The target is a CXXC motif containing zinc binding protein from Mollusca.

Target sequence: MVKISLQICAQLERVTELEPADTEDFGWCMKLQCMNCNEETPDFVFASLSESTGVTGGRGSASLVIKCKLCKRENSLDIIRDSLGKYNIEDAGKFRTIVTFDCRGVQPTDFKPNDGWKVKGEESNTPFEIDLTELEWYDYDEKASESVSVTEFKHQFK

Starting minibinder: DKKEIKKLIKIIKKLFKKIHRQAKRLTKILFKILKILIKLISNNNDDDDTIEEIKREIDDIQEERRELKEEAKKIWKILIILIKALK

Here is the predicted structure of the unmutated complex.
Amino acid sequence: MVKISLQICAQLERVTELEPADTEDFGWCMKLQCMNCNEETPDFVFASLSESTGVTGGRGSASLVIKCKLCKRENSLDIIRDSLGKYNIEDAGKFRTIVTFDCRGVQPTDFKPNDGWKVKGEESNTPFEIDLTELEWYDYDEKASESVSVTEFKHQFK
Amino acid sequence: DKKEIKKLIKIIKKLFKKIHRQAKRLTKILFKILKILIKLISNNNDDDDTIEEIKREIDDIQEERRELKEEAKKIWKILIILIKALK
């Protein structure tokens, strides 16, 4: 088992506490590379805490179980609940871990944030549900009478 | 002058929220379809024609959502200009 952290970096304008809005249903959308044959999944795959896949006949489970098409090895990725973190305004411009995965036979190689995130106004505490599919989000904080945004979204694995 | 700007801001906010809601509906549909696709691929299902058809539908939904996001960005730029005009 190898623990791989997903780190994110973004510019935050007058918002903080960037995190998945629904921890259980959030879809961690990634490409995975088989560590036995080095084949990468041809498409992005989806893992969530609410989805559990049995490894063998109801004996154990993981957030995602995937069979390599080339070598036929059954690999898995599990989301570590206690690793879930928030990206705050003081983190802006720096990479910070947002989630860590327990990986068996695979490692993640790419990530798409998609929809399903939330932030709150830094001073106002106004809640926003945000879509980062285009790696940016813009809005207006009515209570603060100021623009808000999340921009220059980047990721890395460590 | 400021009264008219405030009226325009109210209208633009309503339009922005409407477009955002439409984009959110497409995102929910997209996630449902992606879960189905991942399940088909994970089960080593060899119906390549079905998988490719689903991929094409995903591409179509993503393009529609991208267009809505671009429209929303243009509206947001107008909103920020109006907010600055009040200051």

Nothing here rests on measurement; all structures and effects are predicted.

The first step makes four binder swaps: Phe16Arg, Lys24Asn, Arg65Ser and Ile83Leu. The old residues touch target Asp139, Glu129, Thr133 and Tyr140, respectively. Predicted binding moves downward, so the start remains the working design. The variant cannot be placed reliably on the target, leaving the cause open.

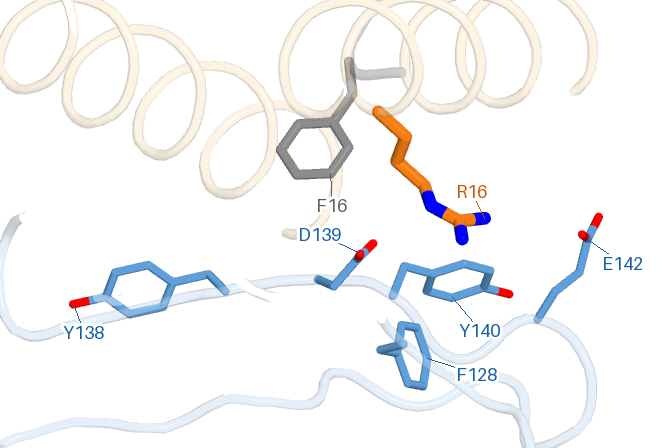
Phe16Arg on the earlier pose near target Tyr138, Asp139 and Tyr140, with the old side chain gray, the new orange and the target blue. Dashes in these pictures mark polar contacts in a single prediction; the discussion ignores those that don't recur across predictions.

Lys55Arg changes a second-helix residue with no lasting target contact. The variant's affinity is estimated to be higher, and it becomes the working design. Arg55 forms a salt bridge with target Asp43, though that contact alone may not explain the gain.

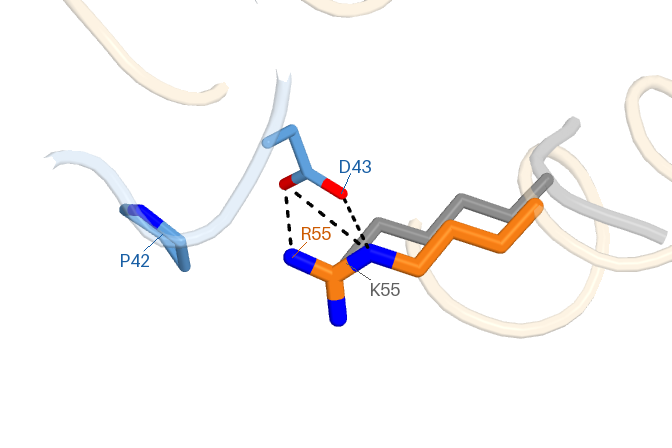
Lys55Arg beside target Pro42 and Asp43.

Lys69Phe and Trp76Phe follow on the same helix. Lys69 pairs with target Asp131 and touches Glu134; Trp76 lies against target Tyr138 and Asp139, hydrogen-bonding to the latter's backbone. Introducing both greatly increases predicted affinity, and they are kept. Phe69 rests on target Asp131, Thr133 and Glu134, while Phe76 retains the packing without the hydrogen bond. Ring packing may outweigh the lost polar contacts, but neither swap can be credited alone.

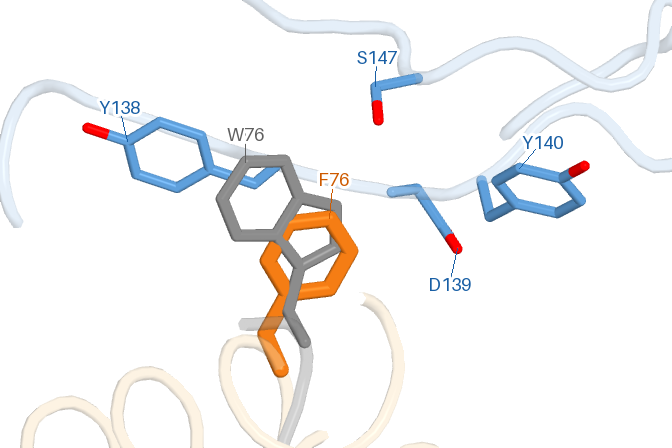
Trp76Phe near target Tyr138, Asp139 and Ser147.

The next step puts Ala23Arg, Thr27Ser, Lys32Ala and Ile41Met in the first helix. Ala23 grazes target Asp131, Thr27 rests on target Asp115, Ile41 brushes target Asp43, and Lys32 has no regular partner. Computed binding moves upward, and all four carry forward. Arg23 forms a salt bridge with target Asp131, Ser27 hydrogen-bonds to target Asp115, and Met41 meets target Pro42. Giving two carboxylates polar partners plausibly helps.

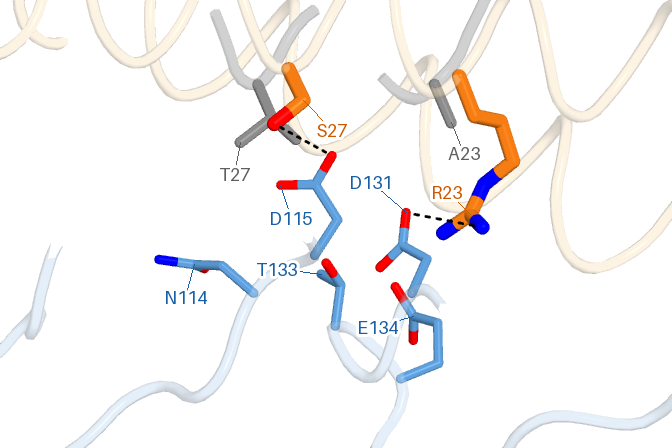
Thr27Ser and Ala23Arg near target Asp115 and Asp131.

Lys13Val replaces a first-helix lysine paired with target Glu142. Estimated affinity is close to that of the working design, which stays. Val13 packs against target Tyr140 and Glu142, and binder Lys17 takes over the salt bridge, perhaps compensating for the removed charge.

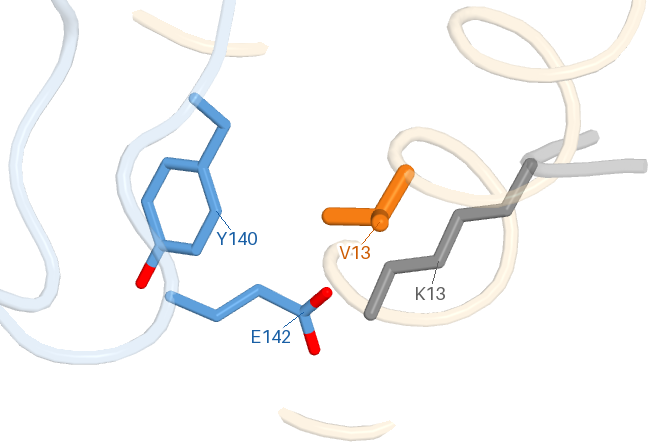
Lys13Val beside target Tyr140 and Glu142.

Lys24Ser, Asp46Val, Phe69His and Phe76Asp come together. Lys24 pairs with target Glu129, the binder's loop residue Asp46 has no partner, Phe69 touches target Glu134 and Glu136, and Phe76 covers target Tyr138 through Tyr140. The swaps decrease predicted affinity and are dropped. The binder shifts, Ser24 loses contact, His69 adds a hydrogen bond to target Glu136, and Asp76 touches only target Tyr138. Removing a positive charge and adding a negative one probably suits this acidic surface poorly.

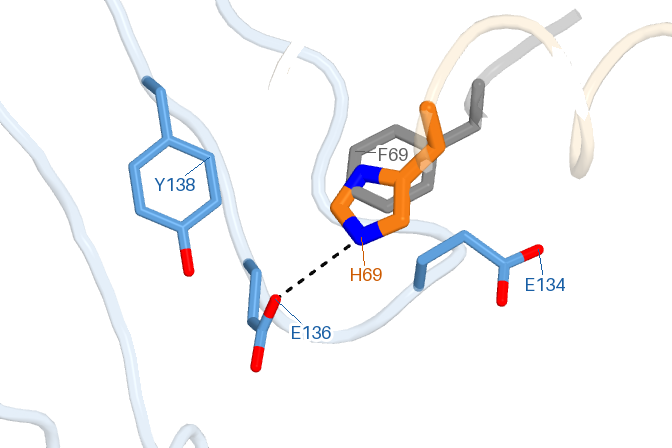
Phe69His near target Glu134, Glu136 and Tyr138.

Arg23Lys and Arg65His alter two arginines paired with target Asp131; Arg65 also hydrogen-bonds to target Thr133. Predicted binding shows no clear movement, and the arginines stay. Lys23 keeps the salt bridge and His65 hydrogen-bonds to the same aspartate, which apparently accepts several kinds of polar partner.

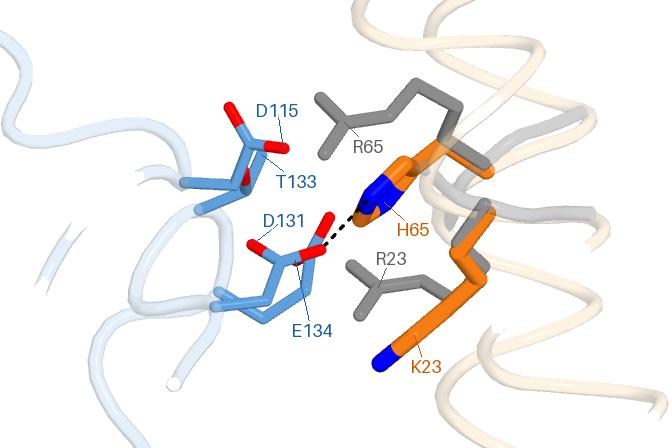
Arg65His and Arg23Lys around target Asp131 and Thr133.

Another step combines Lys13Met, Phe16Met, Arg66His and Lys87Arg. Lys13 pairs with target Glu142, Phe16 skims target Tyr138 and Asp139, Arg66 leans on target Glu134, and Lys87 just reaches target Ser145. Affinity is estimated to be about the same, and none is kept. The methionines pack along target Tyr138 to Glu142, and His66 hydrogen-bonds to target Glu134. Arg87 pairs with target Glu146 but approaches the like-charged target Arg14. The binder shifts and loses packing around target Asp43 to Phe46, possibly cancelling the gains.

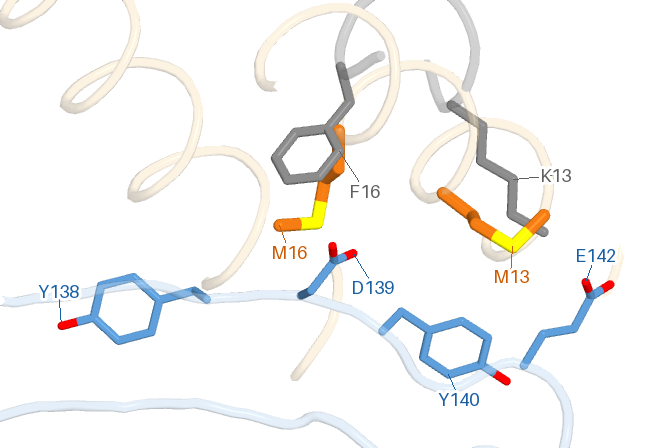
Lys13Met and Phe16Met near target Tyr138, Asp139, Tyr140 and Glu142.

Lys13His, Phe31Met and Lys35Val all sit in the first helix. Lys13 pairs with target Glu142; the other two touch target Phe46, with Phe31 also reaching target Asn114. Introducing them increases predicted affinity, giving a new working design. His13 lies against target Tyr140 and Glu142, while Met31 and Val35 make no lasting contact. The binder shifts, giving up packing near target Phe46 and settling its Ile9 and Phe16 onto target Tyr138 through Tyr140. Closer seating on these tyrosines may explain the gain.

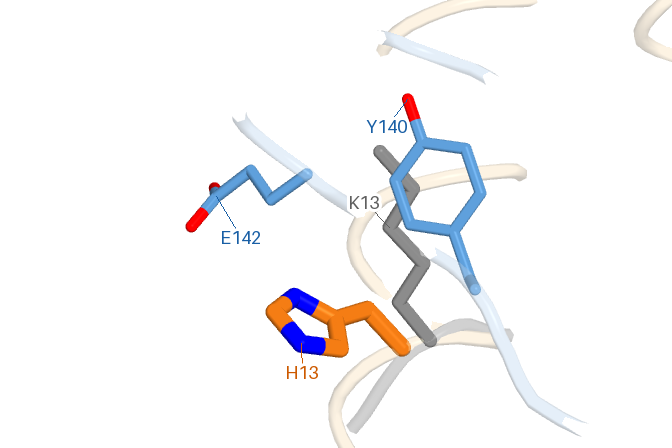
Lys13His near target Tyr140 and Glu142, with the old binder overlaid on the new pose.

Arg55His, Phe69Ile, Phe76Met and Ile83Tyr span the second helix. Arg55 pairs with target Asp43, both phenylalanines touch target Tyr138, and Ile83 meets target Tyr140, Glu146 and Ser147. Predicted binding moves sharply downward, and the set is discarded. No dependable placement emerges; reshaping three packing residues at once may spoil the fit.

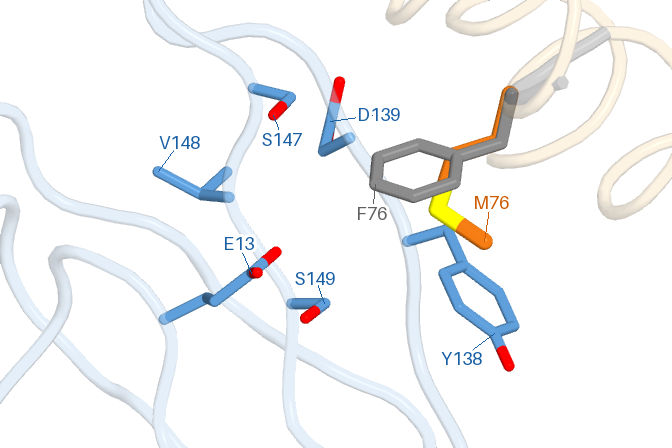
Phe76Met on the earlier pose near target Tyr138 and Ser147.

Met31Tyr and Ser42Gln in the first helix, with Asn45Asp in the loop, change residues lacking regular target partners. Estimated affinity is close to that of the working design, which is retained. The new residues also stay off the target, probably explaining the indifference.

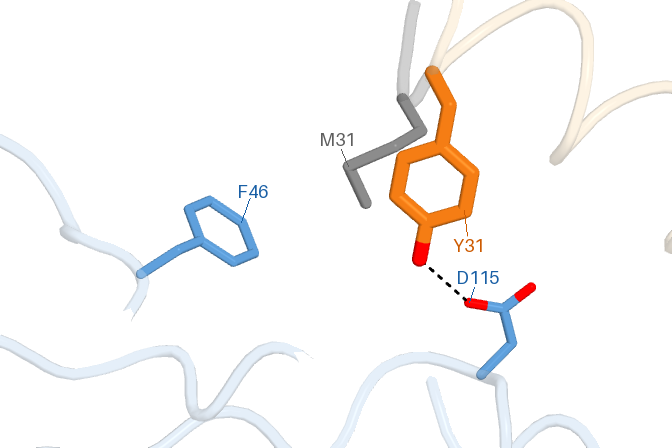
Met31Tyr with target Phe46 and Asp115.

His20Leu replaces a first-helix histidine that hydrogen-bonds to target Asp139 and the backbone of target Tyr138. The swap decreases predicted affinity and is dropped. Leu20 holds no contact, and although binder His13 and Lys17 pick up target Asp139, they apparently cannot substitute. Leucine's side chain cannot hydrogen-bond, the likely reason for the loss.

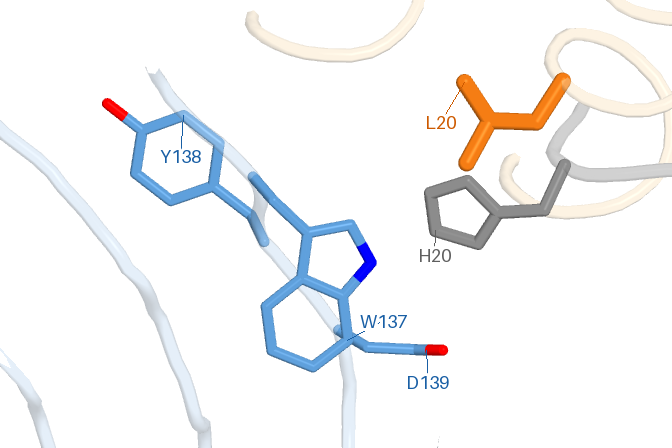
His20Leu beside target Trp137, Tyr138 and Asp139.

Next come Phe69Ile, Lys73Pro, Leu79Met and Ile83Leu. Phe69 and Lys73 both touch target Glu136 and Tyr138, the lysine forming a salt bridge, while Leu79 and Ile83 rest on target Tyr140 and Ser147. Computed binding falls steeply, and the working design stands. The complex is too uncertain to read contacts from. Proline may disrupt the second helix, though its effect is not isolated.

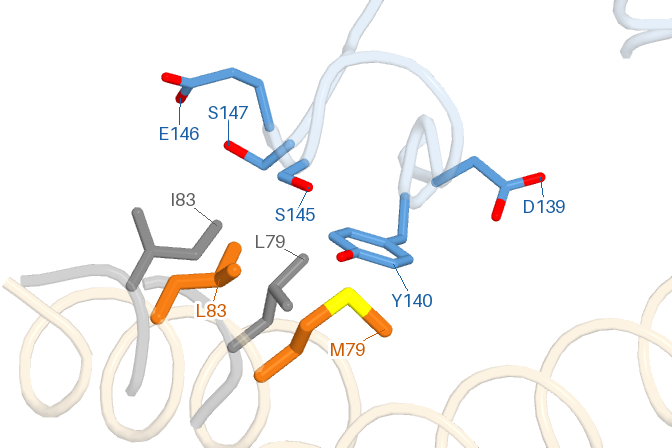
Ile83Leu and Leu79Met near target Tyr140, Glu146 and Ser147.

Ser27Pro, Arg65His and Phe69Glu involve both helices. Ser27 bonds to target Asp115, Arg65 to target Asp131 and Thr133, and Phe69 covers target Glu134, Glu136 and Tyr138. Affinity is estimated to be far lower, and the swaps are dropped. No reliable binding position is found. Since Arg65His is tolerated alongside Arg23Lys, the likelier causes are a proline within a helix and a glutamate facing target glutamates.

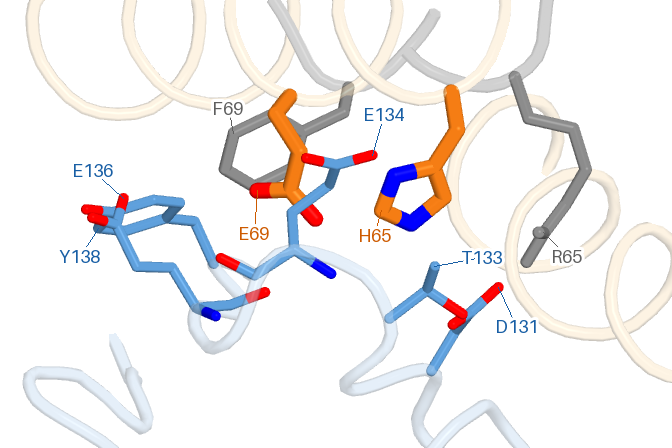
Phe69Glu and Arg65His on the earlier pose near target Asp131, Glu134 and Glu136.

His20Phe, Arg23Met and Leu79Ile form the next step. His20 bonds to target Tyr138 and Asp139, Arg23 pairs with target Asp131, and Leu79 touches target Tyr140 and Ser147. Introducing them greatly decreases predicted affinity, so none carries forward. Phe20 and Met23 lose contact, and Ile79 keeps only target Tyr140. Binder Ser27 and Arg65 also lose hydrogen bonds. As with His20Leu, hydrophobic side chains seem unable to replace these polar links.

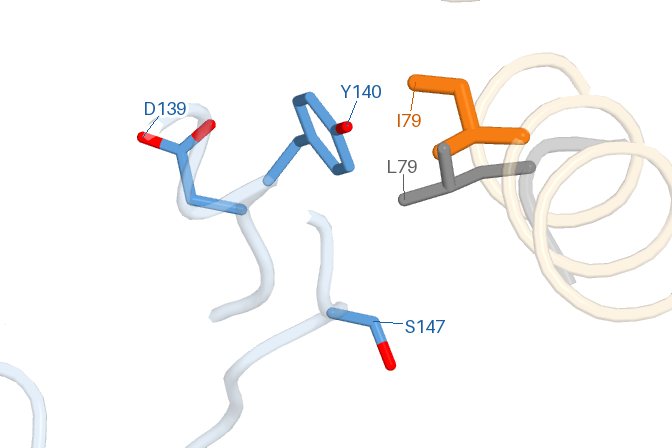
Leu79Ile near target Asp139, Tyr140 and Ser147.

Leu34Ile changes a first-helix residue without a regular partner, and Phe76Ser replaces a ring lying on target Tyr138 and Ser147. Predicted binding holds roughly level, and the working design stays. Ile34 remains off the target, while Ser76 still touches target Tyr138, suggesting that position 76 does not require a ring.

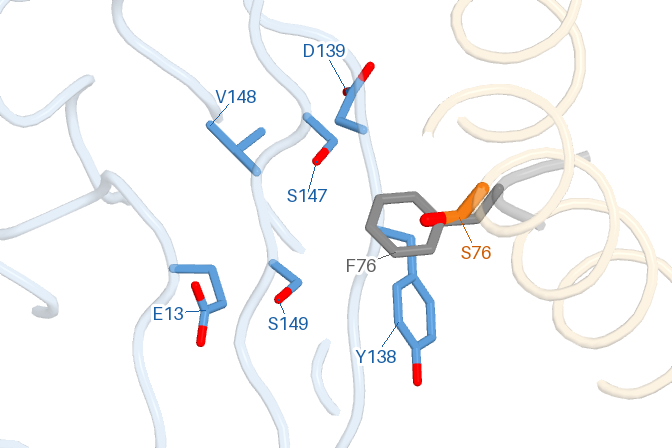
Phe76Ser near target Tyr138 and Ser147.

Arg55Trp replaces the arginine paired with target Asp43. The variant's estimated affinity is close to that of the working design, which keeps arginine. Trp55 makes no lasting contact, so the salt bridge appears dispensable, and the contacts leave the earlier Lys55Arg gain unexplained.

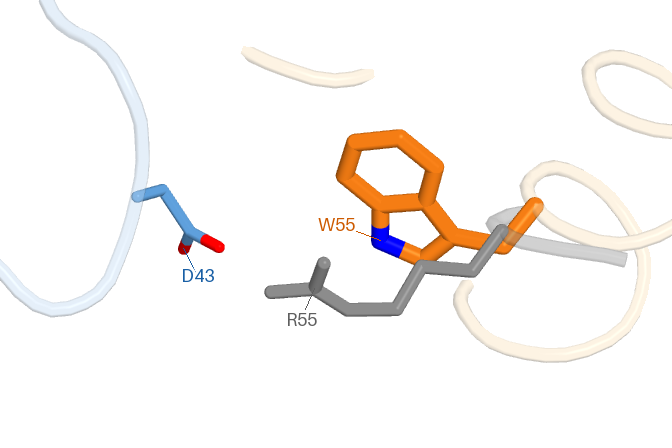
Arg55Trp with target Asp43.

The best design overall carries Lys13His, Ala23Arg, Thr27Ser, Phe31Met, Lys32Ala, Lys35Val, Ile41Met, Lys55Arg, Lys69Phe and Trp76Phe. It is predicted to bind far better than the start, with a confidently modelled interface.

Final sequence: DKKEIKKLIKIIHKLFKKIHRQRKRLSKILMAILVILIKLMSNNNDDDDTIEEIRREIDDIQEERRELFEEAKKIFKILIILIKALK

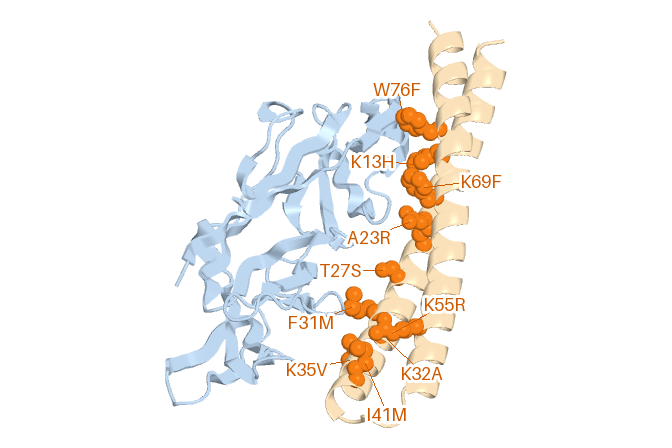
The final complex, with the target pale blue, the binder pale orange and side chains that differ from the start as orange spheres.

The predictions favor a binder that packs against target Tyr138 and Tyr140 and supplies polar partners to the surrounding carboxylates. Binder Ile9, His13, Phe16, Phe69, Phe76, Leu79 and Ile83 provide the largely hydrophobic packing. Phenylalanine is the best-supported choice at 69, although it is only ever changed alongside other residues, while 13 and 76 tolerate smaller side chains. Hydrogen bonding by His20 has the most direct support. Positive charges at binder 23, 24, 65, 66 and 73 meet target Glu129, Asp131, Glu134 and Glu136, with histidine tolerated at 65 and 66, and Ser27 offers a hydroxyl to target Asp115. Binder positions 31, 34, 42 and 45 look permissive. The predictions disfavor a hydrophobic residue at 20 and, on the weaker evidence of combined swaps, loss of charge at 23 or 24, acids at 69 or 76, prolines in either helix, and reshaping several second-helix packing residues at once.